# Tuning a nanobody against a DUF370 protein

Target, a DUF370 domain-containing protein from Bacillota (possibly just one domain of it): MYIHLGNEISVSDKCVTGIFDLENTTIGKATKEFLERAEREKRVVNVSYEMPKSFIVCNERGREVVYISQISVATLRKRANTLF

Starting nanobody, numbered sequentially along the chain: EVQLQASGGGLVQAGGSLRLSCAASGRTSSILTMAWFRQAPGKEREFVTAINRVLGTTSYTDSVKGRFTISRDNAKNTVYLEMNSLKPEDTAVYYCATRVGFRVRISRRPEEYDYWGQGTQVTVSS

This is the structural model for those sequences.
């Protein structure tokens, strides 16, 4: 099963390790450091260039990939729950 | 298409304060980094400060740390630069600039910025 992240990009729900909020929560130091490392290691995929609302962490064949999505966590979680 | 309007410049005595504003309009949903650069006569444009509108992270050039503060009002698509303890060497045209798309790292290189305002003059007298 696949979760749509926007702009015709979808990921396998089996690969998703987390869905995280960027709009309605305080973004702590650990989260900023995690995202900085992912960017430095070229593991970030911008789903769109619009204002991001969420990031989605996937394990793709042993490689951690971080998707930056304009779709809210609430919407992504509904999509995940509908598929399960 | 993004338009940036910088304002708040003026003449002030050394030790004084000013507040600059940079208001964005147009396709503002794609603006994620907003920065201030400055250019003194006969010098190249230099990085002053920037803010990531999503993460809230900031970067400052060393010569302004502790004196300047950047802040954001995302609802108004505006960033502010509070400048305190101003010195004659702060005299320059101050430009706001924006970089579209999500980036975690704040760039200090002017060529990496996509849209630029016309600038506002800051003059600090002795």
């Amino acid at each position: 099963m696949y979760i749509h992240l926007g702009n015709e990009i979808s990921v396998s729900d089996k690969c998703v390790t987390g869905i995280f909020d960027l709009e309605n929560t305080t973004i702590g130091k650990a989260t900023k450091e995690f995202l900085e490392r992912a960017e430095r290691e070229k593991r970030v995929v911008n789903v769109s260039y619009e204002m991001p609302k969420s990031f989605i962490v996937c394990n793709e064949r042993g490689r951690e990939v971080v998707y930056i999505s304009q779709i809210s966590v609430a919407t992504l979680r509904k999509r995940a729950n509908t598929l399960f | 298409e993004v338009q940036l309007q910088a304002s708040g410049g003026g003449l002030v005595q050394a030790g004084g304060s000013l507040r600059l504003s940079c208001a964005a309009s147009g396709r503002t949903s794609s603006i994620l980094t907003m920065a201030w650069f400055r250019q003194a006569p006969g010098k190249e444009r230099e990085f002053v400060t920037a803010i990531n509108r999503v993460l809230g992270t900031t970067s400052y050039t060393d010569s302004v740390k502790g004196r300047f503060t950047i802040s954001r009002d995302n609802a108004k698509n505006t960033v502010y630069l509070e400048m305190n303890s101003l010195k004659p060497e702060d005299t320059a045209v101050y430009y706001c600039a924006t970089r579209v798309g999500f980036r975690v790292r704040i760039s200090r290189r002017p060529e990496e910025y996509d849209y630029w305002g016309q600038g506002t003059q800051v003059t600090v007298s002795s």

All structures and binding outcomes here are computer predictions, not measurements.

## 1. Val54Leu and Val104Phe

The starting nanobody is the first incumbent, the design to beat. Its Val54, in CDR2, rests on target Leu22 and Pro52. Val104, in CDR3, lies against Leu35, Glu36 and Glu39 of a target helix, with a backbone hydrogen bond to Glu39.

With Val54Leu and Val104Phe, the binder's predicted hold on the target loosens. No reliable pose emerges, so we cannot tell which larger side chain is responsible, and neither is kept.

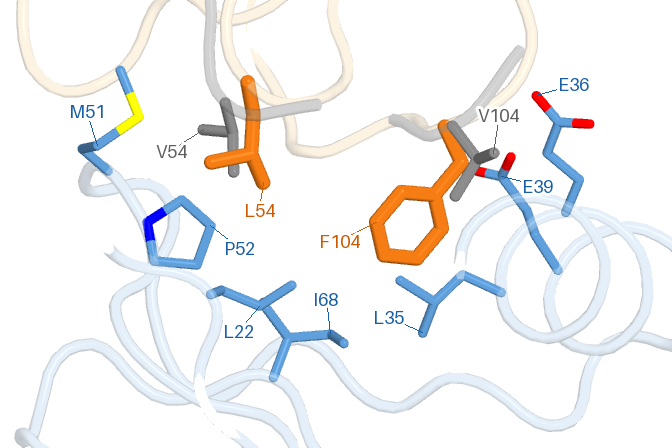
Val54Leu and Val104Phe near target Leu35, Glu39 and Pro52, with old side chains gray, new ones orange and target residues blue. Dashes in these pictures mark polar contacts in a single prediction; the discussion ignores those that don't recur across predictions.

## 2. Val104Phe and Arg105Asn

Val104Phe now comes with a substitution next door, where Arg105 hydrogen-bonds to target Glu39 through its backbone.

Modelled against the target, this mutant gains affinity and becomes the incumbent. Phe104 keeps valine's contacts and reaches Val44 and Ile68 on the target's strands. Asn105 retains the backbone bond and adds hydrogen bonds to target Glu39, Arg40 and the backbone of Glu36. The ring plausibly buries more hydrophobic surface, while the amide, both donor and acceptor, suits a helix of mixed charge. Either or both could account for the gain.

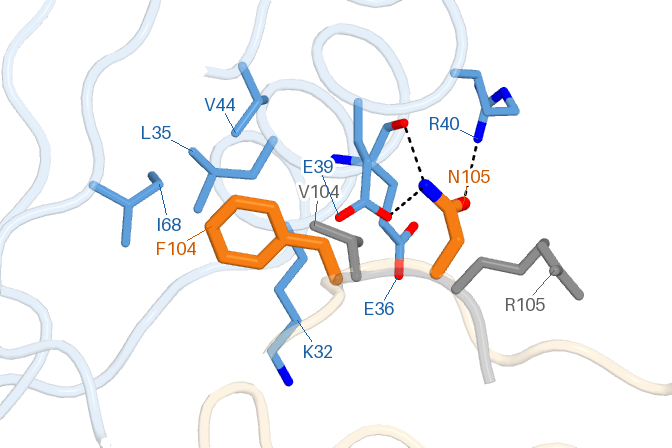
Val104Phe and Arg105Asn with target Leu35, Glu36, Glu39, Arg40, Val44 and Ile68.

## 3. Ser30Arg and Val54Leu

Ser30, in CDR1, only grazes target Glu50, while Val54 now sits on target Met51 and Pro52.

Placed in the incumbent, the pair shifts predicted binding unfavorably and is dropped. Arg30 leans on target Glu50 without forming a salt bridge, and Leu54 keeps Pro52 but loses Met51. Both mutants carrying Leu54 have lost ground, hinting that compact valine fits this loop better, although leucine never appears alone.

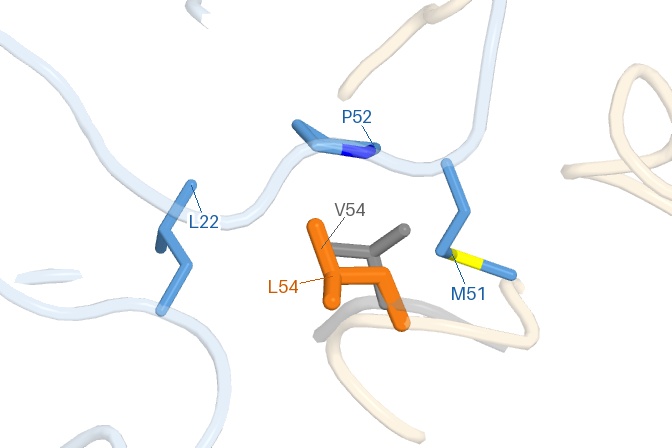
Val54Leu beside target Leu22, Met51 and Pro52.

## 4. Ser30Gly and Arg103Leu

Ser30, at the fringe of target Glu50, loses its side chain. Arg103, in CDR3, which lies against target Glu39, becomes hydrophobic.

With Ser30Gly and Arg103Leu, the predicted grip tightens, and both are carried forward. Gly30 forms a backbone-to-backbone hydrogen bond with target Tyr49. Leu103 contacts target Asn46 and Ile68, and its backbone bonds to Glu39. Binder Phe102 also moves off target Pro52 and meets Glu39. Glycine's flexibility may let CDR1 approach closely, and leucine may suit the strand surface better than a charged chain does.

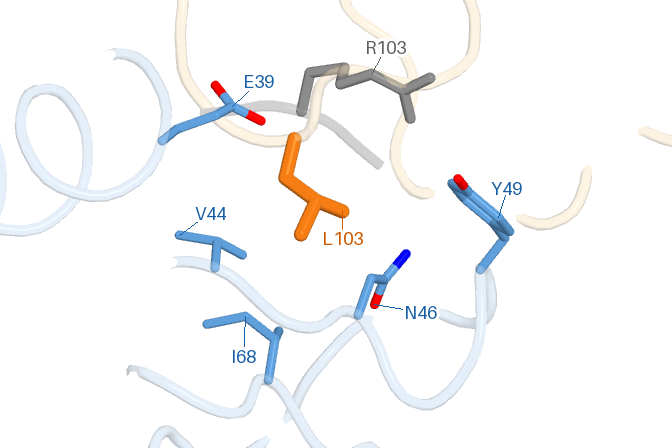
Arg103Leu with target Glu39, Asn46 and Ile68.

## 5. Leu103Arg and Phe104Val

Both positions revert to their starting residues. Leu103 has been touching target Asn46 and Ile68, and Phe104 has spanned from the helix to Val44 and Ile68.

The computed result is a large loss in affinity, and the incumbent stays. The mutant has no dependable pose. Stripping hydrophobic bulk from adjacent positions probably leaves the patch around target Ile68 poorly covered.

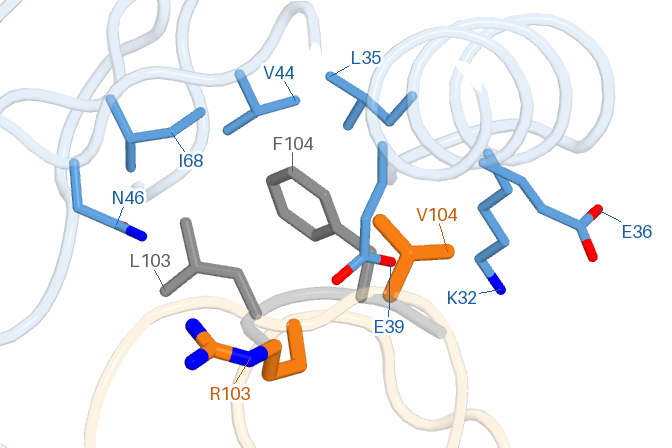
Leu103Arg and Phe104Val with target Leu35, Val44, Asn46 and Ile68.

## 6. Phe104Val and Asn105Glu

Phe104 gives up the ring that reaches target Val44 and Ile68. Asn105, hydrogen-bonded to target Glu36, Glu39 and Arg40, becomes acidic.

Introducing these into the incumbent shifts predicted binding sharply for the worse, and they are discarded. No trustworthy pose is available to inspect. Glutamate's side chain cannot donate hydrogen bonds as asparagine's does and may be repelled by the target's glutamates, but the missing ring could matter as much.

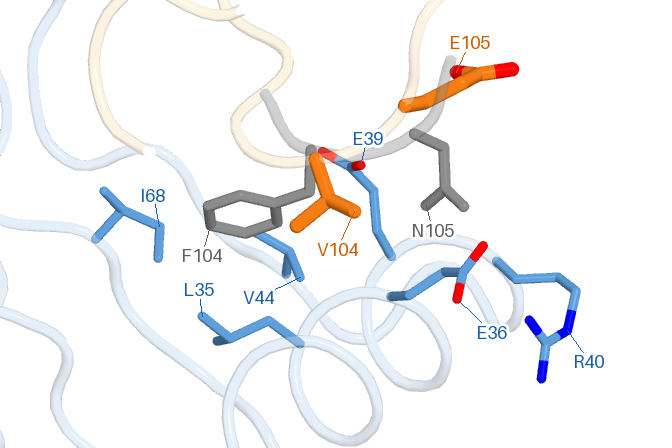
Phe104Val and Asn105Glu with target Glu36, Glu39, Arg40 and Ile68.

## 7. Thr57Asp and Phe104Val

Thr57, in CDR2, currently just brushes target Lys32 and Glu36. Phe104 again bridges the target's helix and strands.

With Thr57Asp and Phe104Val, the predicted hold loosens greatly, so the incumbent stands. Asp57 forms a salt bridge with target Lys32, but Val104 keeps only Leu35 and the backbone bond to Glu39. Binder Leu55 also loses target Ile27 and its bond to Lys32. An exposed salt bridge often yields little, because water already solvates both charges, and this one apparently cannot offset the lost packing.

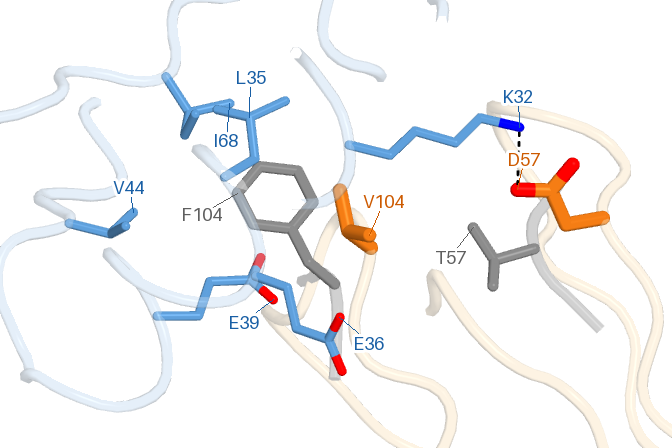
Thr57Asp and Phe104Val with target Lys32, Leu35, Glu39 and Ile68.

## 8. Ile31Tyr and Phe104Ile

Ile31, in CDR1, has no consistent contact with the target. Phe104, lying on target Leu35, Val44 and Ile68, becomes a branched aliphatic residue.

Assessed against the target, the mutant shows a steep drop in predicted affinity and is set aside. Its pose is uncertain. Isoleucine may lack the ring's reach, suggesting that hydrophobicity alone is insufficient, though Tyr31 could also disturb CDR1.

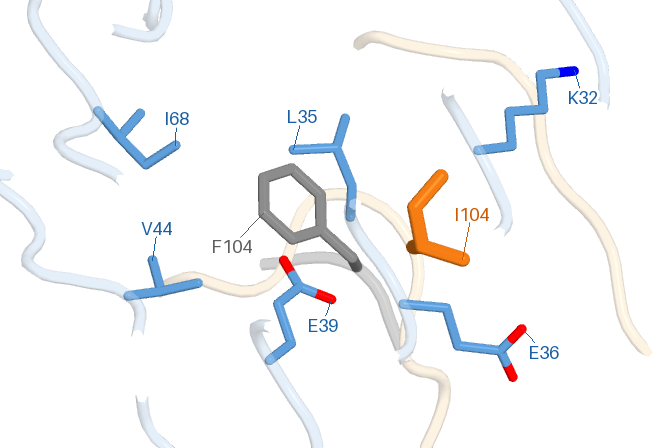
Phe104Ile with target Leu35, Val44 and Ile68.

## 9. Leu55Asn and Leu103Ile

Leu55, in CDR2, lies on target Ile27 and Lys32, with a backbone hydrogen bond to the latter. Leu103 meets target Asn46 and Ile68.

In the incumbent, these substitutions move predicted binding far in the unfavorable direction, and neither is retained. The model finds no convincing placement. A polar amide is probably a poor partner for target Ile27, and isoleucine's branching near the backbone might hinder CDR3.

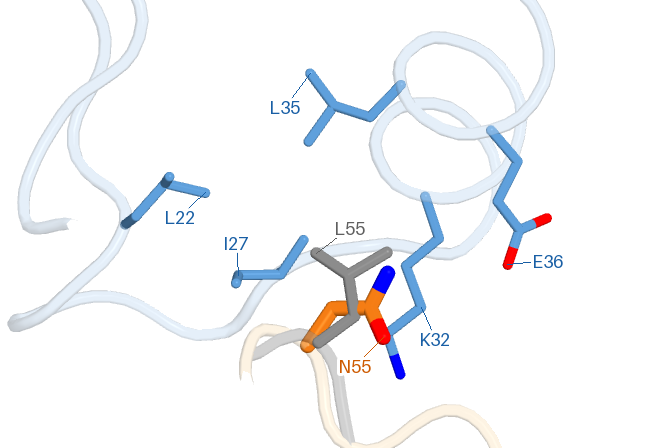
Leu55Asn, laid onto the incumbent's pose, near target Ile27 and Lys32.

## 10. Gly30Tyr and Phe104Val

Gly30 pairs its backbone with that of target Tyr49, and Phe104 covers target Leu35, Val44 and Ile68.

With Gly30Tyr and Phe104Val, the modelled grip is much weaker, leaving the incumbent in place. No clear pose results. Tyrosine may crowd CDR1, but Phe104Val has accompanied large losses with other partners, so we learn little about position 30.

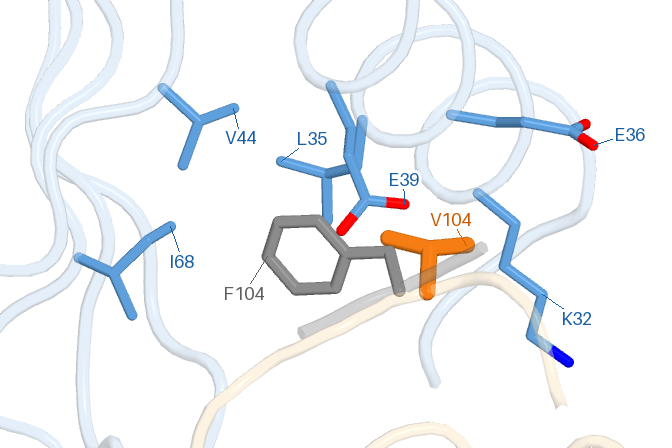
Phe104Val with target Leu35, Glu39, Val44 and Ile68.

## 11. Leu103Gly and Asn105Glu

Phe104 stays while its neighbors change: Leu103, against target Asn46 and Ile68, and Asn105, bonded to target Glu36, Glu39 and Arg40.

This mutant suffers a large loss in computed affinity and is not adopted. It too lacks a reliable pose. The ring evidently needs support, and the likely costs are lost packing at 103 and an acid facing an acidic surface at 105.

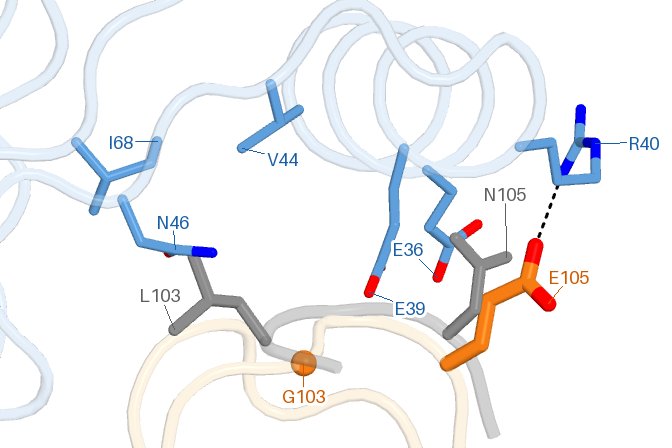
Leu103Gly and Asn105Glu with target Glu36, Glu39, Asn46 and Ile68.

## 12. Leu32His and Gly101Asp

The binder's Leu32, in CDR1, no longer touches the target steadily. Gly101, in CDR3, only skims target Glu39.

Added to the incumbent, the pair shifts predicted binding favorably, and this mutant takes over. His32 lightly brushes the target loop from Tyr49 to Pro52, and Asp101 hardly touches Glu39. Binder Thr57 regains target Lys32, while Gly30 loses its bond to Tyr49. These contacts do not explain the gain; an effect on the binder's loop shapes is one possibility.

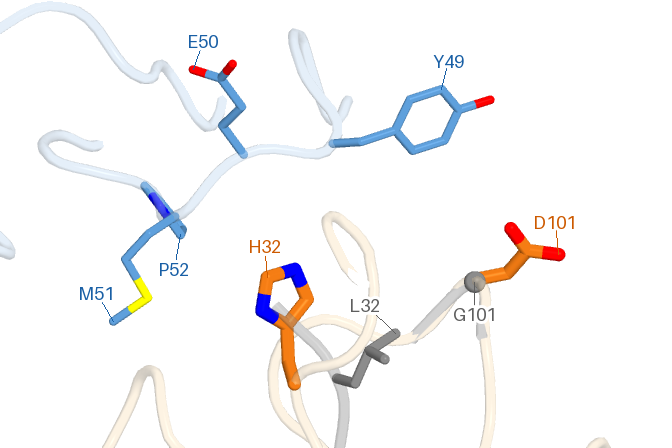
Leu32His and Gly101Asp with target Tyr49, Glu50, Met51 and Pro52.

## 13. Ser29Thr and Phe102Tyr

Ser29, in CDR1, rests on target Tyr49, and Phe102, in CDR3, on target Glu39. The substitutions add a methyl and a hydroxyl, respectively.

With Ser29Thr and Phe102Tyr, the predicted hold is essentially unchanged, and the incumbent remains. Thr29 switches to target Glu50, and Tyr102 stays on Glu39 without a new hydrogen bond. Both positions seem to tolerate small additions.

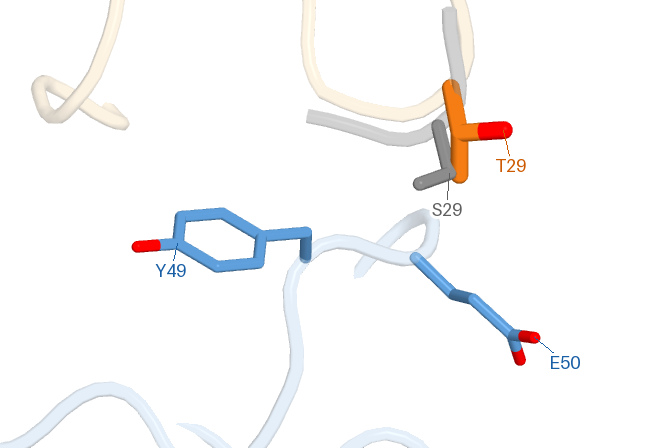
Ser29Thr beside target Tyr49 and Glu50.

## 14. Leu55Phe and Asn105Arg

Leu55 now touches target Ile27, Lys32 and Glu36. Asn105 maintains its hydrogen bonds to target Glu36, Glu39 and Arg40.

The prediction for this mutant is a large loss in affinity, so it goes no further. Phe55 adds target Leu35 but loses the backbone bond to Lys32. Arg105 lies against target Glu39 and Arg40, keeping only its backbone bond, and binder Phe104 slips off Glu36. Lost hydrogen bonding probably outweighs the added packing.

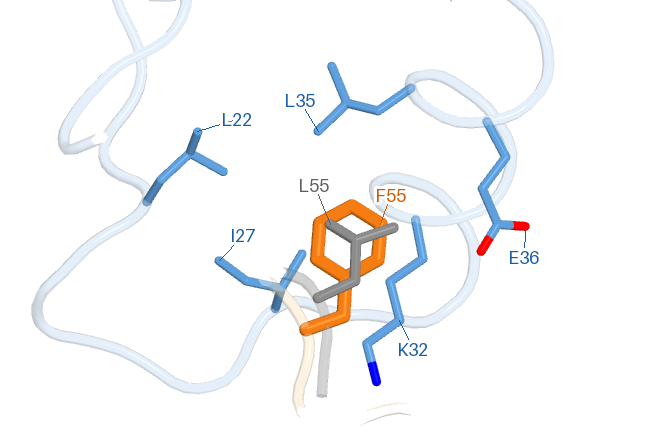
Leu55Phe with target Ile27, Lys32, Leu35 and Glu36.

## 15. Phe102Lys and Phe104Leu

Two rings are replaced: Phe102, on target Glu39, and Phe104, which now contacts target Leu35, Glu36, Glu39 and Ile68.

When placed in the incumbent, the substitutions shift predicted binding unfavorably and are left behind. Lys102 touches target Glu39 but forms no salt bridge. Leu104 keeps Leu35 and Glu39 while losing Glu36 and Ile68. The loss is milder than in the recent mutants with valine or isoleucine at 104, so leucine may partly stand in for the ring, although the accompanying substitutions differ.

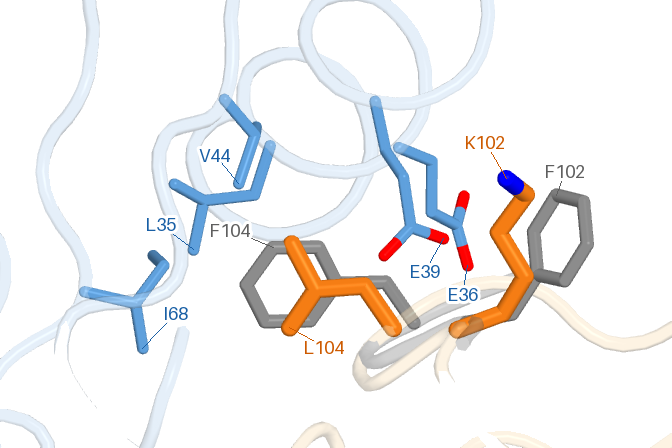
Phe102Lys and Phe104Leu with target Leu35, Glu36, Glu39 and Ile68.

## 16. Thr57Ser and Phe104Val

Thr57, resting on target Lys32, loses a methyl group. Phe104 loses its ring between target Leu35 and Ile68.

With Thr57Ser and Phe104Val, the predicted hold slackens drastically, and the incumbent is kept. No credible pose is found. Because the change at 57 is so modest, the missing ring is the likelier cause.

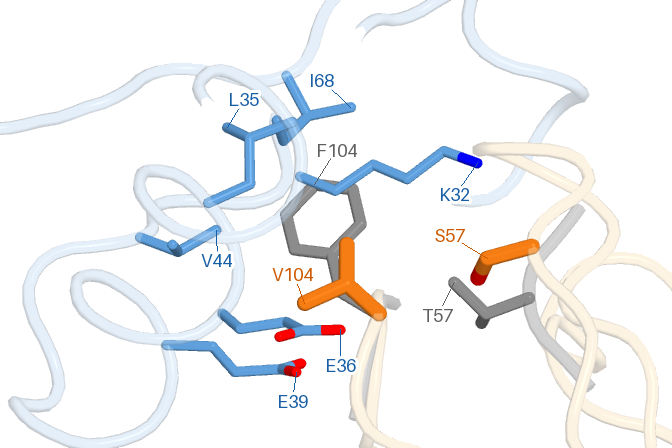
Thr57Ser and Phe104Val with target Lys32, Leu35 and Ile68.

## 17. Phe102Leu and Leu103Phe

These neighbors exchange side chains. Beforehand, Phe102 touches target Glu39, and Leu103 touches target Asn46 and Ile68.

Modelled against the target, the swap brings no real change in affinity and is not carried forward. Phe103 keeps leucine's contacts and extends to target Tyr49 and Pro52, while Leu102 nearly lets go of Glu39. Position 103 apparently has room for a ring, and any benefit may be cancelled at 102.

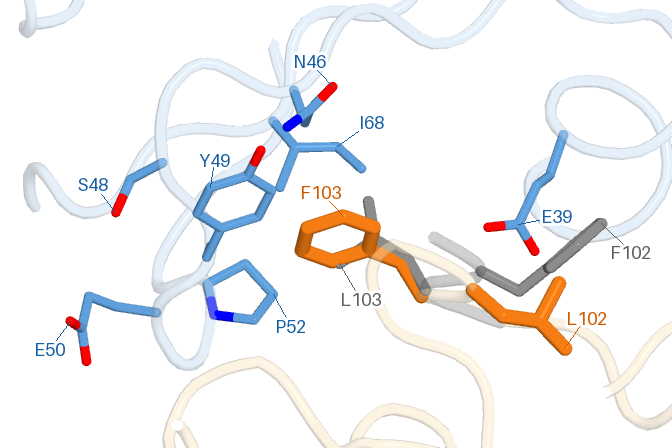
Phe102Leu and Leu103Phe with target Glu39, Asn46, Tyr49, Pro52 and Ile68.

## 18. Asp101Glu and Asn105Arg

Asp101, at the edge of target Glu39, lengthens by a methylene. Asn105, bonded to target Glu36, Glu39 and Arg40, returns to arginine.

In the incumbent, this pair shifts predicted binding very unfavorably and is not kept. Glu101 remains peripheral. Arg105 holds on to target Glu39 but loses asparagine's side-chain hydrogen bonds, and binder Phe102 leaves Glu39. With the other substitution so conservative, position 105 is the probable cause: a short amide seems to fit where a long cation does not.

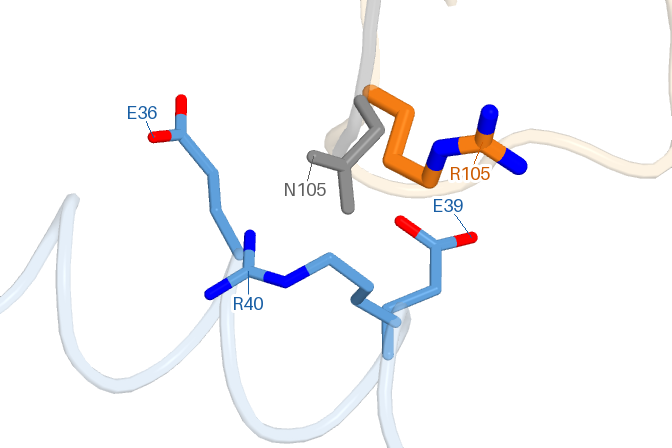
Asn105Arg with target Glu36, Glu39 and Arg40.

## What this target wants from a binder

The best design is mutant 12, which carries Ser30Gly, Leu32His, Gly101Asp, Arg103Leu, Val104Phe and Arg105Asn. It is predicted to bind far better than the starting nanobody, with moderate confidence in the modelled interface.

Final sequence: EVQLQASGGGLVQAGGSLRLSCAASGRTSGIHTMAWFRQAPGKEREFVTAINRVLGTTSYTDSVKGRFTISRDNAKNTVYLEMNSLKPEDTAVYYCATRVDFLFNISRRPEEYDYWGQGTQVTVSS

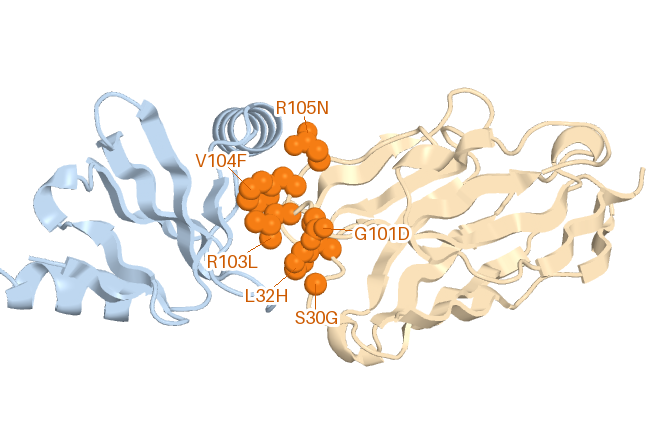
The final complex, with the target pale blue, the binder pale orange and side chains that differ from the start as orange spheres.

The predictions favor an interface carried by binder positions 103 to 105, whose backbones all hydrogen-bond to target Glu39. Position 103 suits leucine, or perhaps phenylalanine, against target Asn46 and Ile68. Position 104 does best with phenylalanine, reaching from target Leu35 to Ile68. Position 105 favors asparagine, a short neutral amide that bonds to target Glu36, Glu39 and Arg40.

In CDR2, the models favor Val54 on target Met51 and Pro52, and Leu55 on target Ile27 and Lys32. Binder positions 29 and 102 look more forgiving. Gly30, His32 and Asp101 arrive with predicted gains, but their individual roles are unclear.

The predictions argue against shrinking 104, placing arginine or glutamate at 105, enlarging 54, or swapping Leu55 for asparagine or phenylalanine. Substitutions always come in pairs here, so the recurring patterns at 104 and 105 deserve the most trust. Although the target's surface is rich in charges, the models favor well-fitted hydrophobic packing and neutral hydrogen bonding over simply offering it the opposite charge.